Building a nanobody against a flavodoxin family protein

The problem at this site is one of mixed chemistry. Our target, a flavodoxin family protein from a Clostridia bacterium, offers an exposed stretch of strand flanked by a helix and several loops. Greasy and aromatic side chains sit there among lysines, arginine and glutamates. A binder has to pair with the strand's backbone, cover the greasy patches, and place each charge beside an opposite one. Our binder is a nanobody, a single antibody domain that makes its contacts through three loops, CDR1, CDR2 and CDR3. A structure prediction model judges how well each variant's interface holds together, so the structures and the binding changes in this talk are computed, not measured. Whether any of these designs really binds is unknown.

Target sequence: MKRVIAFVGSPQRYGNTAALVEEAAKGAKDAGAEVKVYYLNELDFKSCQSCLTCRQKPECGQQDDLTPIYDEIAQADAIIIGSPVYMWQVSSQVKKLFDRFYVLTDANLKPRFGIKNTLMIYSQANPNPDRHKAYFEYTAKMLASLFGLNVVDTLIASAAISPDTAKSNQCLMVQAFTAGRQLVS

Starting nanobody: QVQLVESGGGLVQAGGSLRLSCAASGRTSSILTVGWFRQAPGKEREFVAAIFWERPRSYYADSVKGRFTISRDNAKNTVYLQMNSLKPEDTAVYYCAASVYESLKNTGEEYYDYWGQGTQVTVSS

In silico complex, binder last:
């Protein structure tokens, strides 16, 4: 049985990012995976504090809501990460998470816990899906090289100007479900 | 799979108290949230309360806030619903449910993956 951990990186609980991550999670469940879904805005954790504890041992020095989730990530077969595009990048919540992923990288800047197929989901107001392509590609490269998060697919919800844009787009919802199924197949 | 078994239901006078228990077994490591729902005769099942499996935070429906307390015992894989100041309108079948989503704002049934068979609570006037 495959294990999938999903992160919703939007402050809008019922917005486009949440809808798409939840639909991908449903696709993974339909394929027989055990899935857990976390909402970053509902987790109490600070950004990386530069304490360097994780350079000495495979643990973060902060004890907070991420602490038990690190074990889940280490044991996961696949990861789903969804974020709105805020200020040309992932949300600050997802950026905080990425900074706290330093624990996933060993002393030689290699992944500690193996390779995990990863689905990235972005929602953006801009109608052009290529608007942030260079950023998405660079992010995928670094997630793989440093954390072992091998991005096998990136789903982009363009022109997401209202909270229900994604839910109203049947093609996009089918794409999210299918990507989730394929992630664990 | 996860199995949920409710207990503690019964008949009680208005103003009285009952404590419901929900025992979880099986792959309980997959659970992030446990909630209670209830269904009165002729009505749709409605959210009552929820608690995180690993964190000490809970959320209540407005109709029960201040009267009901949800809690958990990690050693026993059990969640409790303490129901005080019971009213006849609290009469319902009470269901325990578990979710793989870690949000207390998910009050819809569609967010709950595992369900118990229910226990009857009857409040007489």
């Amino acid at each position: 049985m495959k294990r999938v951990i999903a992160f919703v990186g939007s402050p809008q609980r019922y917005g486009n990012t949440a809808a798409l991550v939840e639909e991908a999670a449903k696709g993974a469940k339909d394929a027989g995976a055990e899935v857990k879904v976390y909402y970053l805005n509902e987790l109490d954790f600070k950004s990386c504090q530069s304490c360097l504890t994780c350079r000495q041992k495979p643990e973060c020095g902060q004890q907070d809501d991420l602490t038990p989730i690190y074990d889940e990530i280490a044991q996961a077969d696949a990861i789903i990460i969804g974020s709105p595009v805020y200020m040309w990048q992932v949300s600050s919540q997802v950026k905080k998470l990425f900074d706290r992923f330093y624990v996933l990288t060993d002393a030689n800047l290699k992944p500690r816990f193996g390779i995990k197929n990863t689905l990235m989901i972005y929602s953006q107001a801009n109608p052009n899906p290529d608007r942030h392509k260079a950023y998405f590609e660079y992010t995928a490269k670094m997630l793989a090289s440093l954390f072992g998060l091998n991005v096998v697919d990136t789903l982009i919800a363009s022109a997401a100007i209202s909270p229900d844009t994604a839910k109203s787009n049947q093609c996009l919802m089918v794409q999210a479900f299918t990507a989730g199924r394929q992630l664990v197949s | 799979q996860v199995q949920l078994v409710e207990s503690g239901g019964g008949l009680v006078q208005a103003g009285g108290s009952l404590r419901l228990s929900c025992a979880a077994s099986g792959r309980t490591s997959s659970i992030l949230t446990v909630g209670w729902f209830r269904q009165a005769p002729g009505k749709e099942r409605e959210f009552v309360a929820a608690i995180f499996w690993e964190r000490p935070r809970s959320y209540y429906a407005d109709s029960v806030k201040g009267r009901f307390t949800i809690s958990r015992d990690n050693a026993k894989n059990t969640v409790y619903l303490q129901m005080n100041s019971l009213k006849p309108e609290d009469t319902a079948v009470y269901y325990c449910a578990a979710s793989v989503y870690e949000s207390l704002k998910n009050t819809g049934e569609e967010y709950y993956d595992y369900w118990g068979q229910g226990t009857q609570v009857t409040v007489s006037s």

Residue numbers simply count along each chain as shown, not by an antibody scheme. In the starting model, CDR3 does most of the work. The binder's Val100 and Glu102 both pair backbone to backbone with the target's Val37, while Tyr101 packs on the target's Val37 and Tyr39 and hydrogen-bonds to its Lys29. From CDR1, Leu32 covers the target's Lys36 and Tyr38, and Arg27 forms a salt bridge with Glu34. In CDR2, Arg55 does the same with Asp65. This design is our first template; each variant is compared with the template of the moment.

1. We begin in CDR3 with Tyr101Arg. Our calculations indicate that this mutation strongly disfavors complex formation with the target. In the template, Tyr101 hydrogen-bonds to the target's Lys29 and packs on Val37 and Tyr39. With arginine, the model settles on no reliable pose, so we cannot read new contacts. A likely reason is charge: arginine puts a second positive group near Lys29. The template stays as it was.

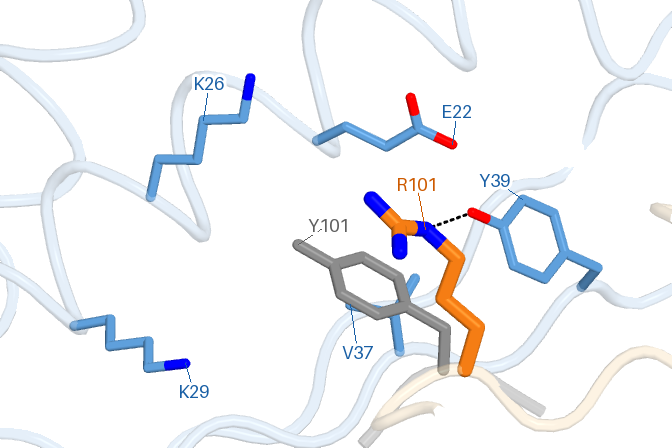
Close-up of Tyr101Arg, with the old side chain in gray, the new one in orange and the target's Glu22, Lys26, Lys29, Val37 and Tyr39 in blue. Here and below, any dashes link polar atoms that lie close in one sampled model; some don't hold up in repeat predictions, and the text doesn't count them.

2. One residue back is Val100Asp. If the binder is given this mutation, it will likely bind the target worse. Val100 packs on the target's Val35 and pairs through its backbone with Val37. The aspartate variant yields no trustworthy pose, so the fate of those contacts is unknown. Perhaps a full negative charge is costly to place against a greasy valine, even with lysines nearby. The template is unchanged.

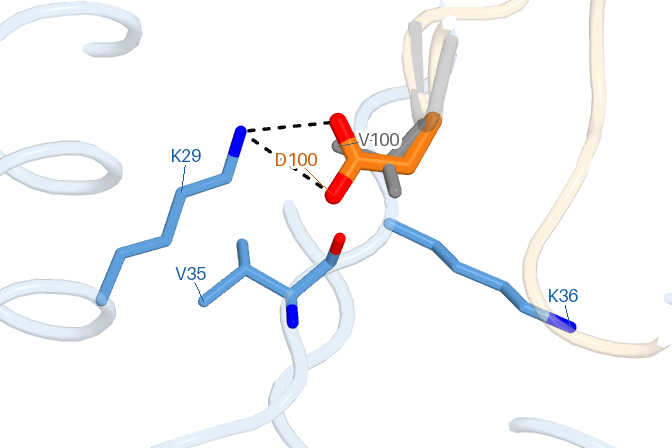
Close-up of Val100Asp, with the target's Lys29, Val35 and Lys36.

3. Now to CDR1, and Leu32Ile: a far worse binder, by prediction. Leu32 lies across the target's Lys36 and Tyr38. Isoleucine is just as greasy and the same size, differing only in where it branches, yet the model finds no dependable pose. Side-chain shape may matter here, but without a pose the contacts cannot tell us. We keep the template.

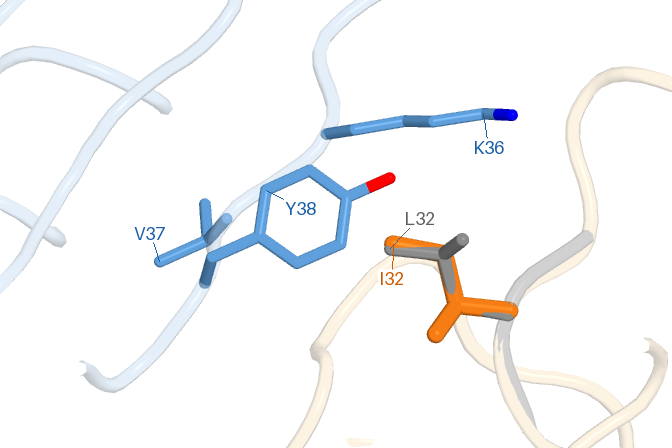
Close-up of Leu32Ile, with the target's Lys36, Val37 and Tyr38.

4. The same position again, this time Leu32Phe. Checked in silico, it looks like a large binder downgrade. The template's leucine covers Lys36 and Tyr38 of the target; for phenylalanine, the model again commits to no pose. An aromatic ring might be expected to suit Tyr38, but it is bulkier than leucine, and that extra size may be what this spot cannot take. The template carries on unchanged.

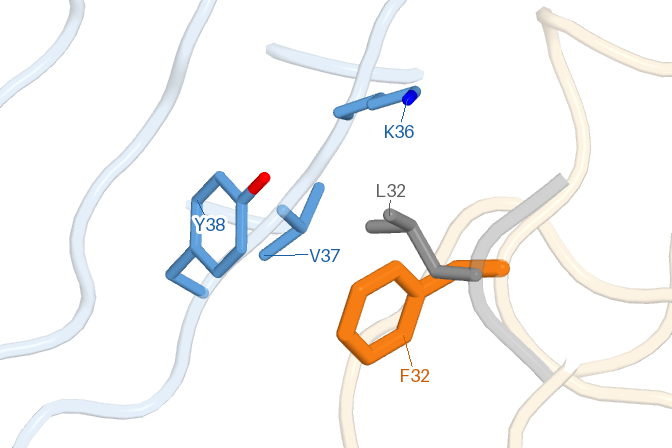
Close-up of Leu32Phe, with the target's Lys36, Val37 and Tyr38.

5. Back in CDR3, we have Val100Ser. The binder bearing this mutation is predicted to outperform the template. The packing on the target's Val35 goes, but the backbone pairing with Val37 stays. The serine side chain now hydrogen-bonds to the target's Lys29 and to the backbone of Val35. The likely reason is that a small, neutral, polar group can satisfy polar partners that valine could not. Ser100 is carried forward into the new template.

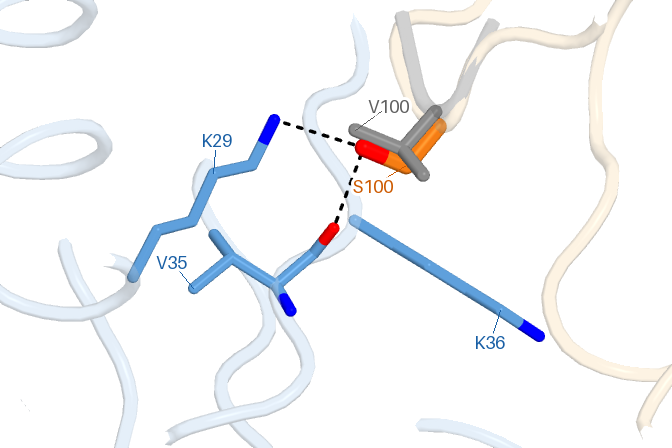
Close-up of Val100Ser, with the target's Lys29, Val35 and Lys36.

6. On this new template we meet Leu32Ile once more. Our calculations indicate that it disfavors complex formation with the target. This time there is a pose to read, and Ile32 still packs on the target's Lys36 and Tyr38. The changes lie elsewhere. The binder's Glu102 gains a side-chain hydrogen bond to the backbone of Tyr39 and packing on Leu43, but it also comes close to Glu42, while Arg27 loses its packing on the target's Met1. Two negative charges near each other may account for part of the loss. Leu32 stays in the template.

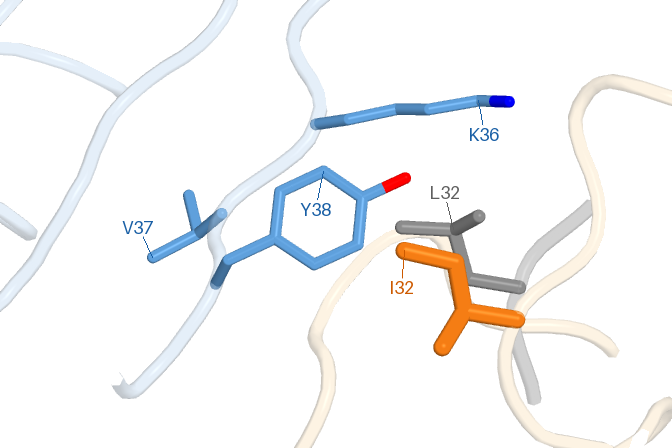
Close-up of Leu32Ile on the Ser100 template, with the target's Lys36, Val37 and Tyr38.

7. Further along CDR3 is Lys105Arg. If the binder is given this mutation, it will likely bind the target no differently. Lys105 hydrogen-bonds through its backbone to the target's Tyr14, and Arg105 keeps that bond while adding some packing on Arg13. One positive side chain has replaced another, which probably explains why so little changes. The template keeps its lysine.

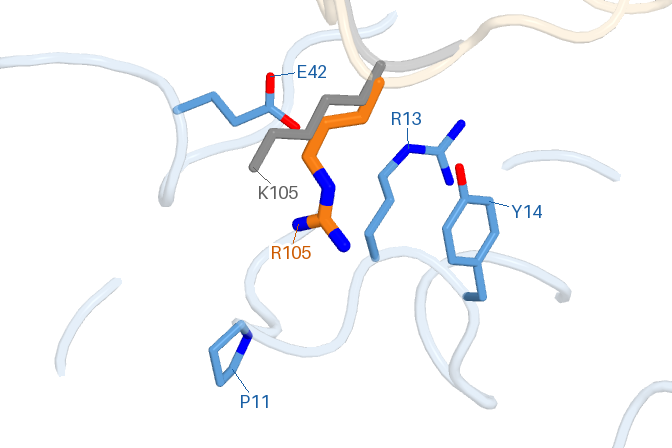
Close-up of Lys105Arg, with the target's Pro11, Arg13, Tyr14 and Glu42.

8. Two mutations arrive together in Ser100Gln/Tyr111Phe: a much worse binder, by prediction. Ser100 makes the polar contacts with Lys29 and Val35 that we have just seen, and Tyr111 packs on the target's Glu22 and hydrogen-bonds to it. The variant has no pose we can rely on. Glutamine is longer than serine, and phenylalanine lacks the hydroxyl needed for a side-chain hydrogen bond to Glu22. Either could hurt, and this pair cannot say which does. Neither is kept.

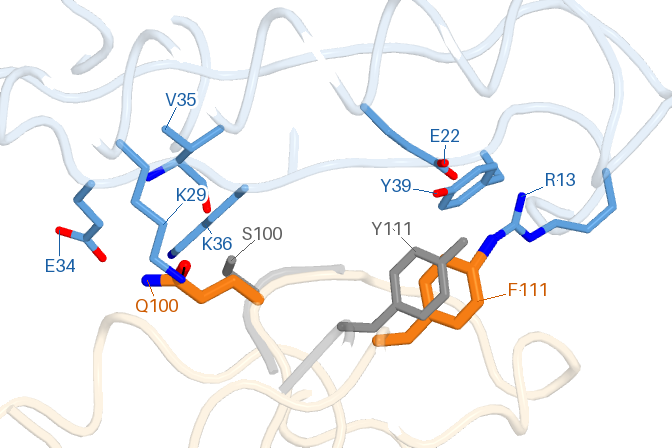
Close-up of Ser100Gln/Tyr111Phe, with the target's Arg13, Glu22, Lys29, Glu34, Val35, Lys36 and Tyr39.

9. CDR1 returns with Leu32Val. Checked in silico, it looks like a major binder downgrade. Leucine's packing on the target's Lys36 and Tyr38 is the contact at stake, and the model offers no firm pose for the valine variant. Valine is greasy but smaller, so it may simply cover less of the surface. The template keeps Leu32.

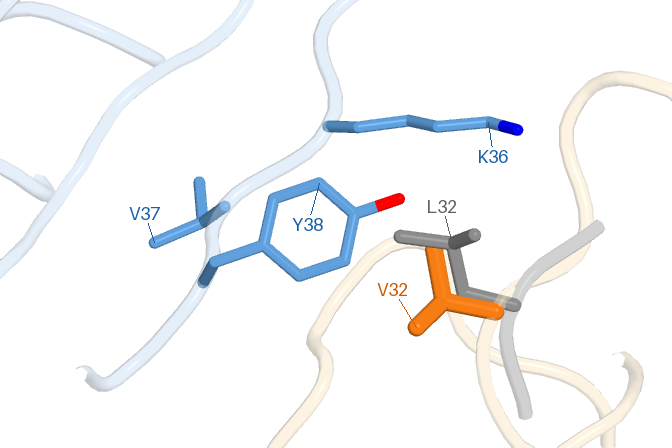
Close-up of Leu32Val, with the target's Lys36, Val37 and Tyr38.

10. Nearby in CDR1 is Ser29Ala. The binder bearing this mutation is predicted to perform like the template. Ser29 hydrogen-bonds to the target's Lys36 through its backbone, and Ala29 makes the same bond. Since the serine hydroxyl takes no part in that contact, losing it plausibly costs little. The template still has Ser29.

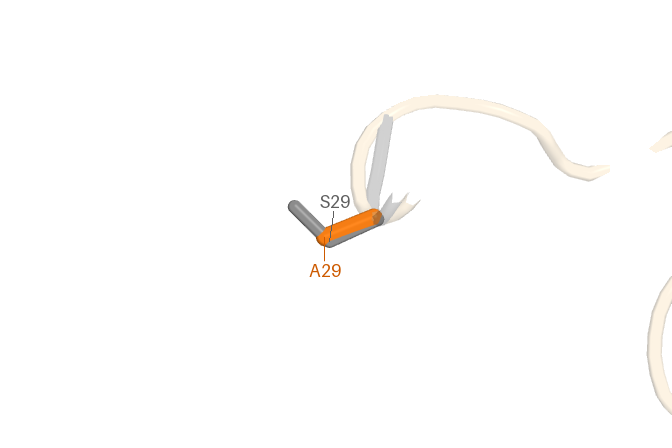
Close-up of Ser29Ala, where no target residue is close enough to be drawn.

11. In the middle of CDR3 we come to Glu102Gly. Our calculations indicate that this mutation favors complex formation with the target. Glu102 pairs through its backbone with the target's Val37 and packs on Tyr38. Glycine keeps the pairing and gives up the packing. Next door, the binder's Tyr101 gains packing on Glu22 and loses it on Tyr39. The backbone seems to be what counts at 102, with the glutamate side chain dispensable. Gly102 joins Ser100 in the template.

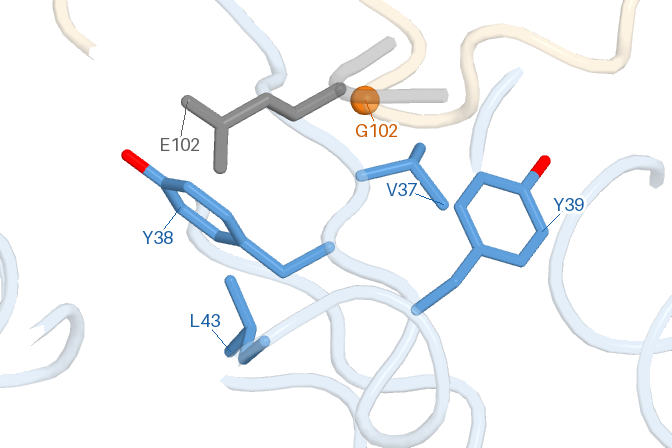
Close-up of Glu102Gly, with the target's Val37, Tyr38, Tyr39 and Leu43.

12. Later in the same loop is Thr107Val. If the binder is given this mutation, it will likely bind the target no differently. Thr107 has no steady contact with the target, and Val107 does little more than graze Tyr14. So slight a contact fits a neutral prediction. The template keeps its threonine.

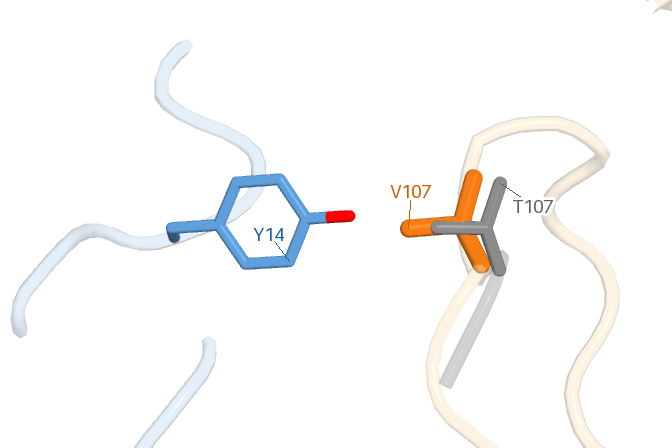
Close-up of Thr107Val, with the target's Tyr14.

13. The same valine now comes with a partner, as Lys105Phe/Thr107Val: a better binder, by prediction. Phe105 keeps the backbone hydrogen bond to the target's Tyr14 and adds packing on Glu42. Val107 still only grazes Tyr14, while the binder's Tyr111 gains packing on that residue. Because Thr107Val alone is neutral on this same template, the gain points to Lys105Phe, either by itself or in combination. One plausible reason is that phenylalanine removes a positive charge from the neighborhood of the target's Arg13. Both mutations enter the template.

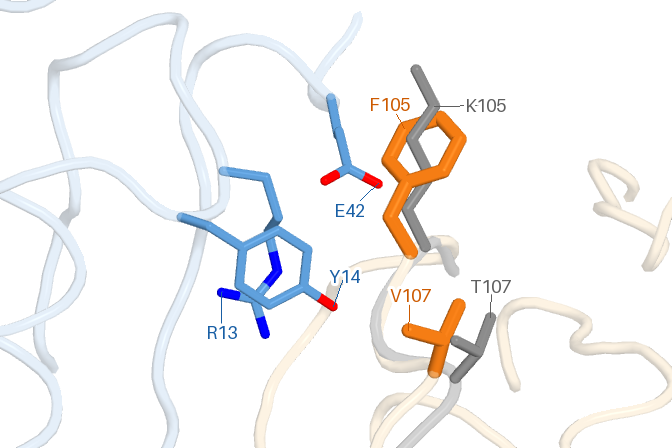
Close-up of Lys105Phe/Thr107Val, with the target's Arg13, Tyr14 and Glu42.

14. We return to position 102 with Gly102Asn. Checked in silico, it looks like a large binder downgrade. On paper it gains contacts: the backbone pairing with the target's Val37 survives, and asparagine packs on Tyr38 and hydrogen-bonds to the backbone of Tyr39. Ser100 also gains packing on Lys36. But the binder's Ser103 loses its packing on Arg13 and its hydrogen bond to Glu42, and Tyr101 shifts from Glu22 back to Tyr39. Adding a side chain here may disturb its neighbors more than it helps. The glycine stays.

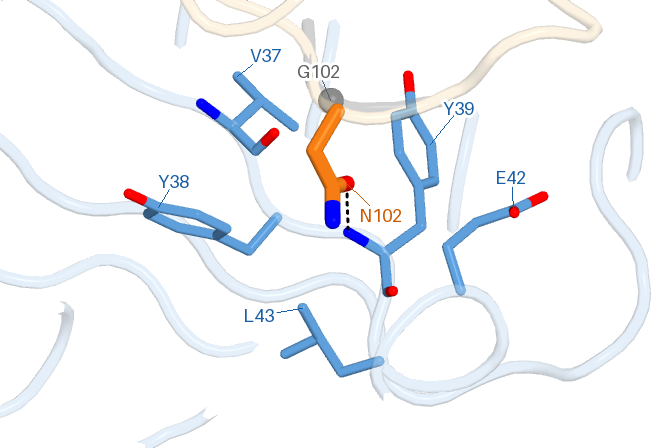
Close-up of Gly102Asn, with the target's Val37, Tyr38, Tyr39, Glu42 and Leu43.

15. Another pair spans two loops: Leu32Val/Leu104His. The binder bearing both is predicted to fall far short of the template. Val32 still packs on the target's Lys36 but no longer on Tyr38. His104 keeps Leu104's backbone hydrogen bond to Glu42, and its side chain adds a hydrogen bond and packing there. Meanwhile, Arg55 loses its hydrogen bond to the backbone of Glu42, and Tyr111 loses its packing on Tyr14. The smaller valine probably covers less of the target, but the pair cannot tell us how much harm the histidine does. The template is unchanged.

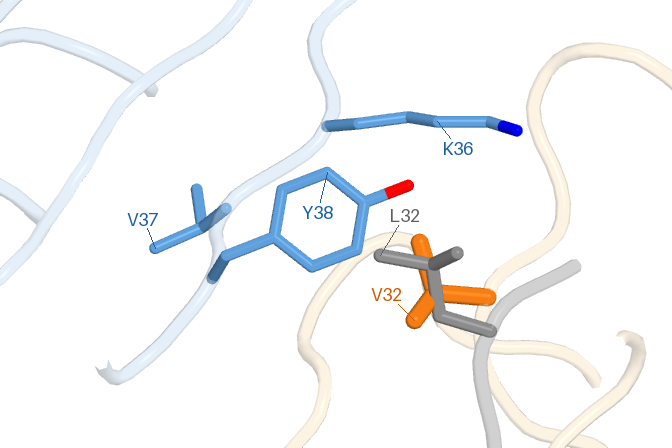
Close-up of the Leu32Val change, with the target's Lys36, Val37 and Tyr38.

16. The next pair lies within CDR3: Tyr101Phe/Leu104Ile. Our calculations indicate that together they strongly disfavor complex formation with the target. Tyr101 packs on the target's Glu22, Lys29 and Val37, and Leu104 holds Glu42 through its backbone. The variant has no convincing pose. Phenylalanine differs from tyrosine only by the missing hydroxyl, so the loss of that polar group among charged neighbors may matter, but the isoleucine could equally be at fault. Both original residues remain.

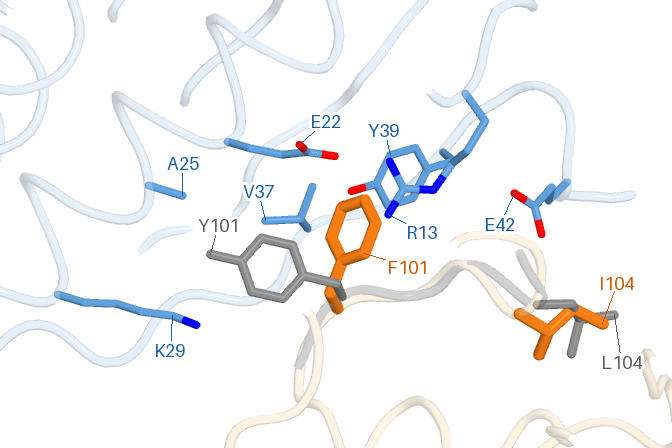
Close-up of Tyr101Phe/Leu104Ile, laid onto the earlier design's pose, with the target's Arg13, Glu22, Ala25, Lys29, Val37, Tyr39 and Glu42.

17. At position 107 we now look at Val107Tyr. If the binder is given this mutation, it will likely bind the target better. Where valine only grazes the target's Tyr14, Tyr107 packs on it and also forms a backbone hydrogen bond to it. An aromatic side chain beside another aromatic is a natural match, and that probably helps. Tyr107 replaces the valine in the template.

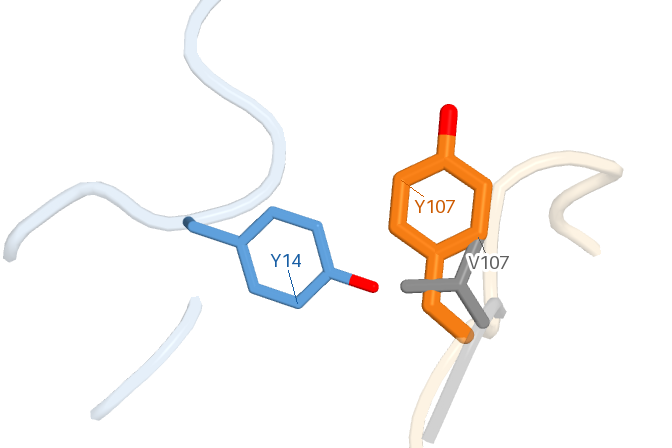
Close-up of Val107Tyr, with the target's Tyr14.

18. Last comes Leu104Lys: a worse binder, by prediction. The backbone hydrogen bond to the target's Glu42 is the same before and after, and the lysine side chain makes no listed contact of its own. A positive charge near a glutamate might look attractive, yet the prediction goes the other way, and the contacts do not explain why. Leu104 stays.

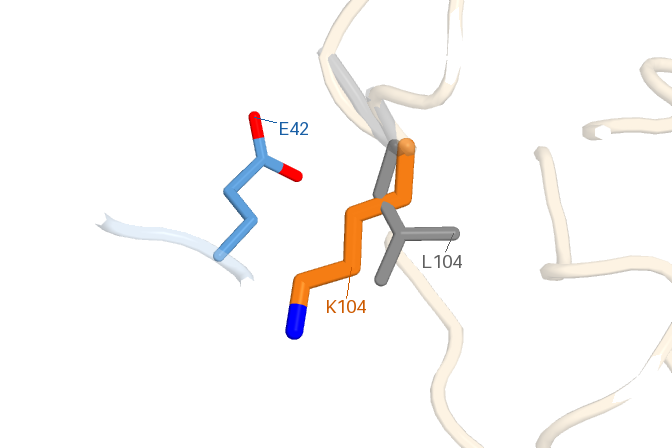
Close-up of Leu104Lys, with the target's Glu42.

The best design overall is therefore the template after Val107Tyr. It differs from the start by Val100Ser, Glu102Gly, Lys105Phe and Thr107Tyr, and it is predicted to be a far better binder than the starting nanobody, with a confidently modelled interface.

Final nanobody: QVQLVESGGGLVQAGGSLRLSCAASGRTSSILTVGWFRQAPGKEREFVAAIFWERPRSYYADSVKGRFTISRDNAKNTVYLQMNSLKPEDTAVYYCAASSYGSLFNYGEEYYDYWGQGTQVTVSS

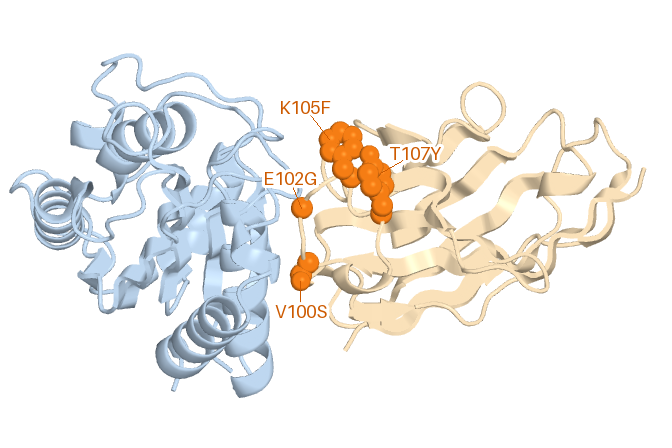
The whole final complex, with the target in pale blue, the binder in pale orange, and the side chains that differ from the start shown as orange spheres.

So what does this target want from a binder? The predictions favor a CDR3 that pairs its backbone with the strand at Val37, using small residues at the contact points. Position 100 suits a small, neutral, polar side chain such as serine, which can reach Lys29 and the backbone of Val35; aspartate is disfavored there. Position 102 does best with no side chain at all, as both glutamate and asparagine rank below glycine.

Near the target's Tyr14, the predictions favor aromatics. Tyrosine at 107 improves on valine, and phenylalanine at 105 probably improves on lysine, though it was only seen together with a change at 107. Swapping lysine for arginine at 105 gains nothing.

Two positions look best left alone. Leucine at 32, covering Lys36 and Tyr38, outranks isoleucine, phenylalanine and valine, so greasiness alone is not enough. Tyrosine at 101 should not become arginine, beside Lys29; phenylalanine is also doubtful, though it was tested only with a second mutation. Leucine at 104 deserves caution too: lysine is predicted to be worse there, while histidine and isoleucine appeared only in losing pairs. Tyr111, which holds Glu22, is likewise worth keeping, though its one change came with another.

The broader lesson is to count more than contacts. Several variants keep or even gain contacts at the mutated residue and still rank lower, so a new side chain has to be judged by what it does to its neighbors as well.